User: The target is a HIT domain-containing protein.

Target sequence: MCVFCNKINFILENELAGAFYDTSPVNKGHMLIIPKKHKVDYFDLSIEEKIAIDKLLQEGKQLLDEKYQPDAYNIGANCGVDAGQSILHCHIHLIPRYHGDMLEPKGGVRGVIPSKHAY

Starting minibinder: SRRAREIREMNELLNKLKDRLPEEDMTELMMLFFAMASVKPDDDEEFEKLYEELKEEVKRKASQ

Modelled complex:
């Protein structure tokens, strides 16, 4: 049993995972979804944890659709320090996108390497 | 800022411990770290409370 799991104010939760708003959001409504057990990144997740996280991604999208009416979403994870992972506990980003939030959005997640964003 | 520095310093410490502590201990420390990192920007008192609690737990678990 995780002693400190109740110290996080999850806005969505199930048995294996929780979701909360990022306090340094990319856009309003930016959520993080995490496993409750310590798993370093996405590749350490059990099948059951992946299912639990996916359920919260669906619930998170529904909540954000109702609250903010975003135009699109990005989903991503940083797996490893060289991919920008700074906290060594798996966290999945659900990032709402809004028309005009970027001048040239084509490319999407290719922009993790900025010089490779456009194609 | 002081909060950003404290978060960075704790992240570095936990990174040093990640392979030296049991999975259950890392789970507890990481949940407390996320709780600290999620404190509203204008609530410095709650942030510092959790930061001190996290430091205490790190010391306790590292000394086992």
């Amino acid at each position: 049993m995780c002693v400190f799991c109740n110290k996080i104010n999850f806005i969505l939760e199930n048995e294996l995972a929780g979701a909360f708003y990022d306090t340094s959001p990319v856009n309003k409504g930016h959520m993080l979804i995490i496993p409750k057990k310590h798993k370093v990144d996405y590749f350490d997740l059990s099948i059951e944890e992946k299912i639990a996280i996916d359920k919260l991604l669906q619930e998170g999208k529904q909540l954000l659709d109702e609250k903010y009416q975003p135009d699109a979403y990005n989903i991503g994870a940083n797996c490893g320090v060289d991919a920008g992972q700074s906290i060594l506990h798996c966290h999945i980003h659900l990032i709402p996108r809004y028309h005009g939030d970027m001048l040239e959005p084509k490319g999407g997640v290719r922009g993790v390497i900025p010089s490779k964003h456009a194609y | 800022s002081r909060r950003a520095r404290e978060i960075r310093e704790m992240n570095e410490l936990l990174n040093k411990l990640k392979d030296r502590l049991p999975e259950e201990d890392m789970t507890e420390l990481m949940m407390l770290f996320f709780a600290m990192a999620s404190v509203k920007p204008d609530d410095d008192e709650e942030f510092e409370k959790l930061y001190e609690e996290l430091k205490e737990e790190v010391k306790r678990k590292a000394s086992q």

Every structure and effect discussed here is a computed prediction, not a measurement.

The first round changes binder Lys18, which grazes target Leu88, to His. What is your verdict?

Advisor: Favourable; predicted binding goes up, making this the incumbent, the design later substitutions build on. His18 rests against target Leu88, and binder Asn15 gains a hydrogen bond to the target's Ser86 backbone. A compact ring probably covers the leucine better than a flexible lysine.

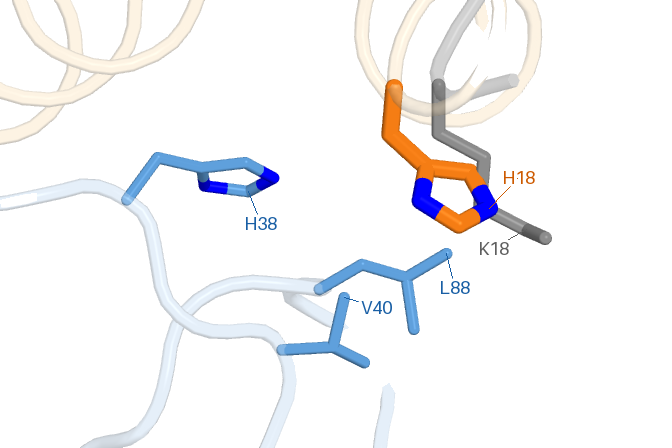
Lys18 to His near target His38, Val40 and Leu88, with the old side chain gray, the new orange and target residues blue. Only one of the repeated predictions is pictured each time, with dashes for its possible hydrogen bonds; the description keeps to bonds found in a majority of the models.

User: Next come Arg20 to Lys, Thr27 to Ser and Asp44 to Glu. Only Thr27 has steady contacts, touching target Lys37 and hydrogen-bonding to the His38 backbone. Is binding unaffected?

Advisor: No, it is predicted to rise, and all three carry forward. Ser27 keeps both interactions and the other two stay off the target, so the contacts don't explain the gain.

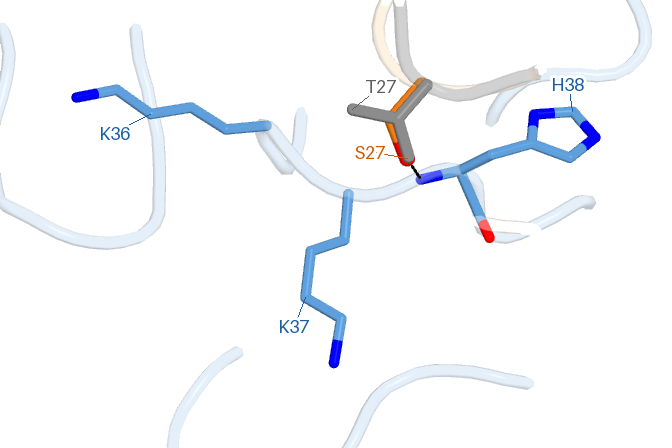
Thr27 to Ser beside target Lys36, Lys37 and His38.

User: Take Glu24 to Phe, Ser27 to Ile and Glu28 to Tyr. On the target, Glu24 brushes Met1, Ser27 meets Lys37 and His38, and Glu28 lies against Val3 and Phe4. Say whether this raises binding.

Advisor: It doesn't; predicted binding falls sharply, and the incumbent stays. No reliable bound arrangement emerges. Isoleucine may crowd the target backbone, but its effect isn't isolated.

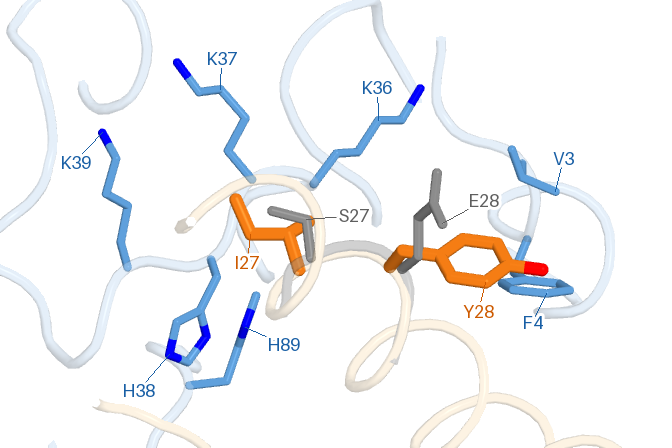
Ser27 to Ile and Glu28 to Tyr, overlaid on the incumbent's pose near target Val3, Phe4, Lys37 and His38.

User: What is the impact of Asn15 to Glu, Ser27 to Asn and Met31 to Phe? Asn15 and Ser27 hydrogen-bond to target backbone, while Met31 nestles among target Cys2, Phe4, Cys5, Ile8, Ile34, Lys36 and His89.

Advisor: Strongly negative, most likely, and the prediction cannot place the binder with confidence. A rigid ring may not fit methionine's pocket, though disrupted hydrogen bonds could also matter.

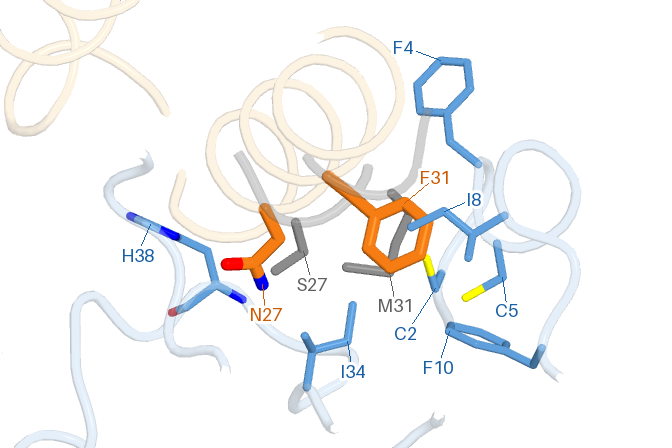
Met31 to Phe and Ser27 to Asn near target Phe4, Ile8, Ile34 and His38.

User: What would you anticipate from Met31 to Ile, Leu32 to Ile and Glu53 to Asp? Met31 fills that pocket, Leu32 touches target Phe4, and Glu53 forms a salt bridge with target Lys7.

Advisor: A decline in predicted binding. Ile32 still touches target Phe4, but Ile31 reaches only target Ile8 and Lys36, and Asp53 trades the salt bridge for contact with Phe4. Shorter reach at 31 and 53 is a plausible cause.

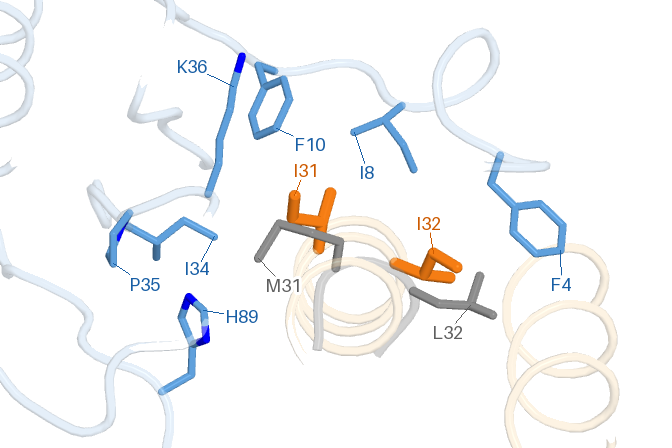
Met31 to Ile and Leu32 to Ile near target Phe4, Ile8 and Lys36.

User: What is your verdict on Asn11 to Pro, His18 to Thr and Glu23 to Asp? On the target, Asn11 bonds to the Ser86 backbone and touches Ile87, His18 covers Leu88, and Glu23 pairs with Lys37.

Advisor: Very unfavourable; modelled binding goes far down. The hydrogen bond and salt bridge vanish, and Thr18 only skims the target. Proline may also distort the binder's first helix.

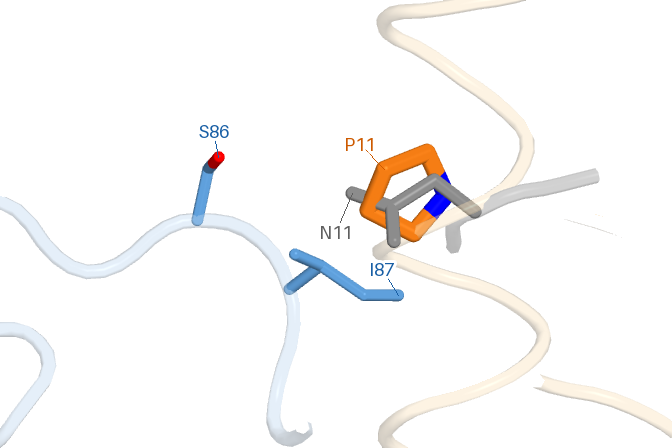
Asn11 to Pro beside target Ser86 and Ile87.

User: Would Glu24 to Lys, Ser27 to Trp and Leu32 to Met leave binding unaffected? Glu24 grazes target Met1, Ser27 bonds to target His38, and Leu32 meets target Phe4.

Advisor: No, predicted binding drops steeply, with no dependable placement of the binder. Tryptophan is probably too large for serine's spot, although the other substitutions may contribute.

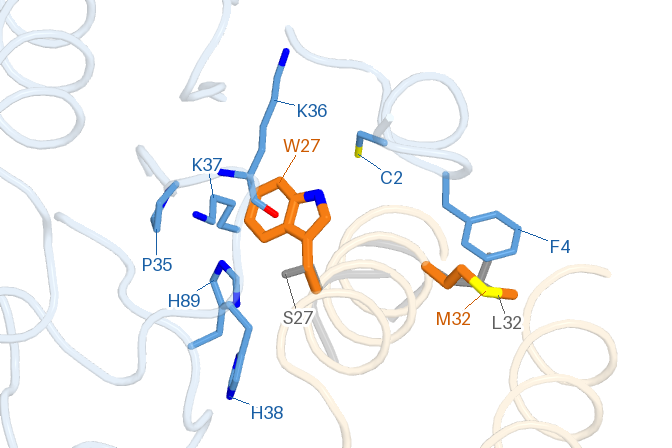
Ser27 to Trp and Leu32 to Met, overlaid on the incumbent's pose near target Phe4, Lys37 and His38.

User: Consider Asn11 to Glu, Lys40 to Ser and Ala62 to Leu. Only Asn11 steadily contacts the target, at Ser86 and Ile87. Does this raise binding?

Advisor: It does in the prediction, and this becomes the incumbent. Glu11 hydrogen-bonds to target Ser86 and leans on both residues, while binder Leu14 and Met30 gain contact with target Ile87. A snugger fit around this loop may explain the gain, though no substitution is tested alone.

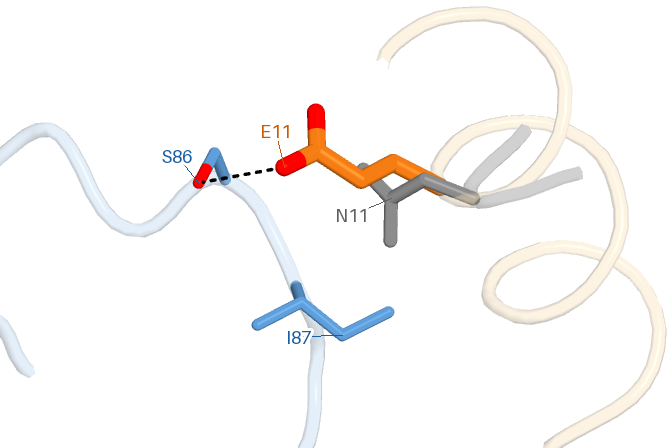
Asn11 to Glu beside target Ser86 and Ile87.

User: How would you describe the impact of Glu11 to Arg, Asn15 to Lys and Phe33 to Tyr? All three touch target Ile87; Glu11 bonds to target Ser86, and Asn15 to the target backbone at Ser86 and Leu88.

Advisor: Heavily negative, by prediction. Tyr33 keeps its contact, but neither Arg11 nor Lys15 makes those hydrogen bonds, and binder Leu14 and Met30 leave target Ile87. The long, positive side chains seem to fit this loop poorly.

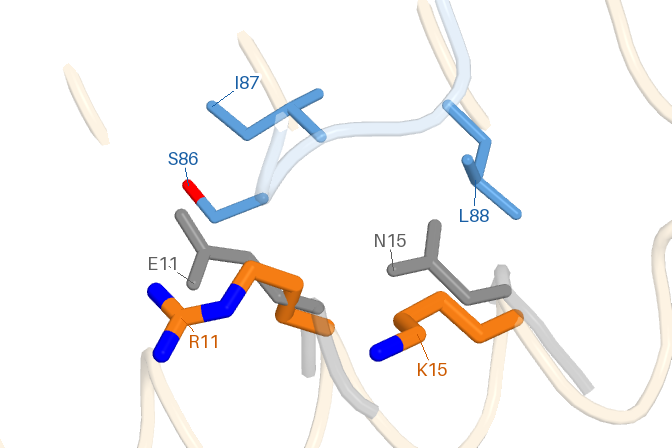
Asn15 to Lys and Glu11 to Arg along target Ser86, Ile87 and Leu88.

User: Glu28 lies against target Val3 and Phe4. What would you expect from Glu28 to Leu?

Advisor: A decline in computed binding. Leu28 keeps only Phe4, which binder Met31 now loses, and binder Glu11 loses its hydrogen bond. Reach may matter more here than hydrophobicity.

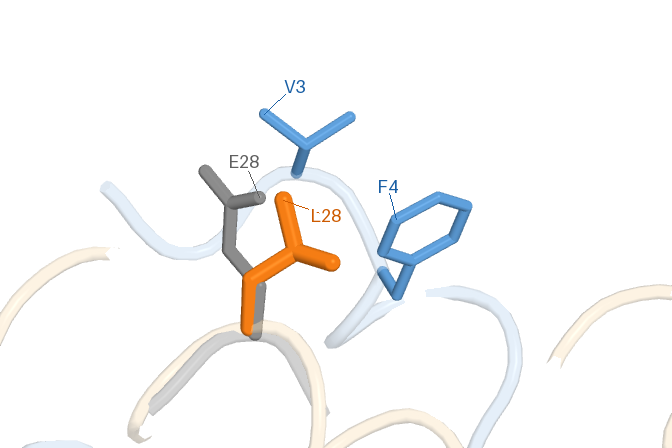
Glu28 to Leu beside target Val3 and Phe4.

User: Glu23 now only skims target Lys37, His38 and Lys39. What verdict does Glu23 to His get?

Advisor: Neutral; predicted binding is about flat, so the incumbent stays. His23 merely brushes target His38, suggesting a peripheral position.

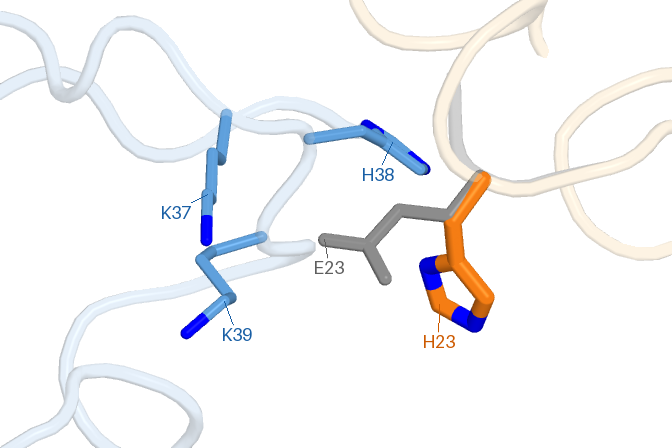
Glu23 to His near target Lys37, His38 and Lys39.

User: Is binding unaffected by Asn15 to Glu, Ser27 to Asn and Met31 to Tyr? Asn15 and Ser27 bond to target backbone, and Met31 occupies the pocket by target Ile8.

Advisor: No, it is predicted to plunge, and no convincing complex forms. As with phenylalanine, the ring may fit badly, but the same two accompanying substitutions could explain both results.

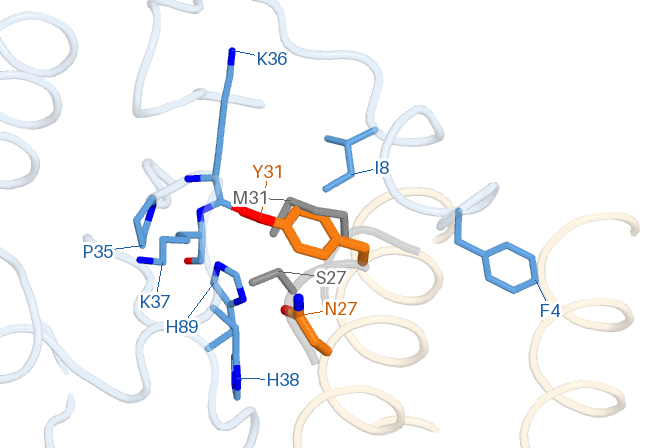
Met31 to Tyr and Ser27 to Asn near target Phe4, Ile8, His38 and His89.

User: Say whether Glu11 to Lys, Met26 to Phe and Ser27 to Thr raise binding. Glu11 engages target Ser86 and Ile87; the other two meet target His38.

Advisor: They don't; they greatly lower predicted binding. All three positions keep their contacts, while binder Phe34 loses target Ile87 and binder His18 gains target His38 and Val40. These shifts don't readily explain so large a fall.

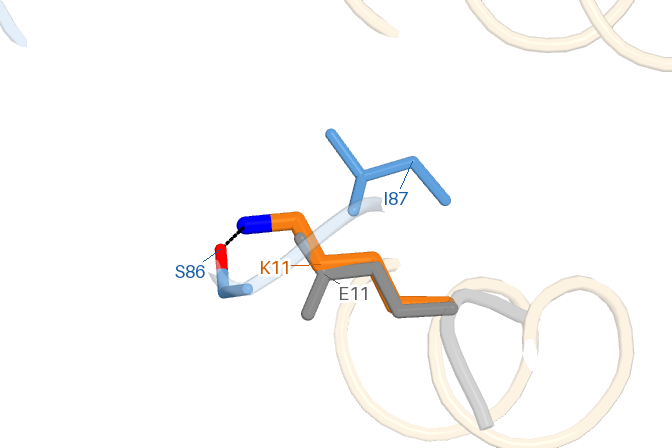
Glu11 to Lys beside target Ser86 and Ile87.

User: What impact do His18 to Asn, Leu32 to Met and Leu50 to Asn have? On the target, His18 covers Leu88, Leu32 touches Phe4 and Lys7, and Leu50 grazes Lys7.

Advisor: Negative, most likely, in the prediction. Asn18 adds a hydrogen bond to target His38, but Met32, Glu28 and Glu57 lose target Lys7, Val3 and Phe4, respectively. The looser packing may outweigh the new bond.

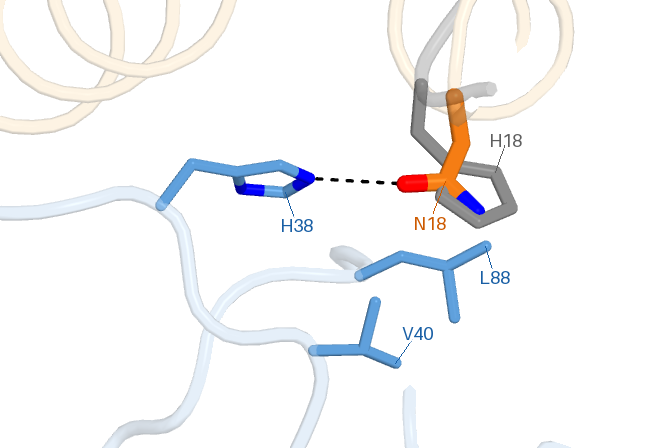
His18 to Asn near target His38, Val40 and Leu88.

User: Asn15 bonds to the backbone of target Ser86 and Leu88. What would you anticipate from Asn15 to Trp?

Advisor: A large predicted decline. Trp15 touches target Leu88 but makes neither bond. Binder Glu11 also loses its hydrogen bond, and Leu14 and Met30 part from target Ile87. The bulky ring probably pushes this loop away.

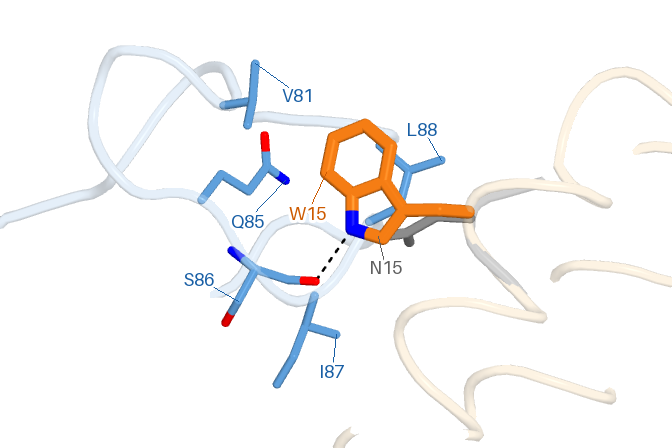
Asn15 to Trp along target Ser86, Ile87 and Leu88.

User: And your verdict on Glu23 to Leu, where the glutamate brushes target Lys37, His38 and Lys39?

Advisor: Neutral; modelled binding is essentially flat, and the incumbent stays. Leu23 settles against target Lys37 and His38 while binder Met31 loses target Phe4, perhaps offsetting any benefit.

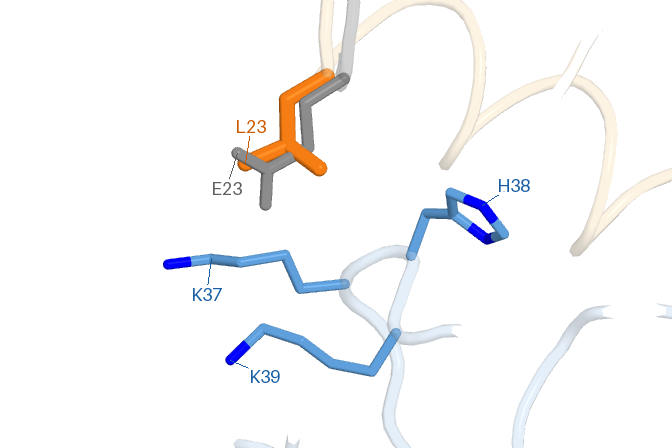
Glu23 to Leu near target Lys37, His38 and Lys39.

User: Which design is best overall?

Advisor: The incumbent from round eight, predicted to bind far better than the start: SRRAREIREMEELLNKLHDKLPEEDMSELMMLFFAMASVSPDDEEEFEKLYEELKEEVKRKLSQ

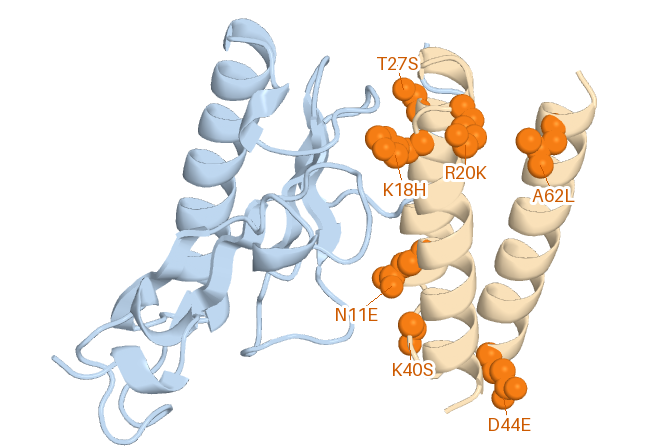
The final complex, with the target pale blue, the binder pale orange and side chains that differ from the start as orange spheres.

User: What does this target want from a binder?

Advisor: The predictions favour a hydrophobic centre on the binder's second helix: flexible Met31 in the pocket around target Phe4, Ile8 and Ile34, and Phe34 against target Phe20, Ile87 and His89. Alongside, binder Glu28 and Leu32 cover target Phe4, and binder Glu53 pairs with target Lys7.

They also favour small hydrogen-bonding side chains against target backbone: Asn15 at target Ser86 and Leu88, and Ser27 at target His38. Binder Glu11 and His18 complete the hold on the Ser86 to Leu88 loop, while binder position 23 tolerates variety.

Single substitutions argue against tryptophan at 15 and leucine at 28. Less certainly, combined ones argue against proline or positive charge at 11, larger residues at 27, and branched or aromatic ones at 31.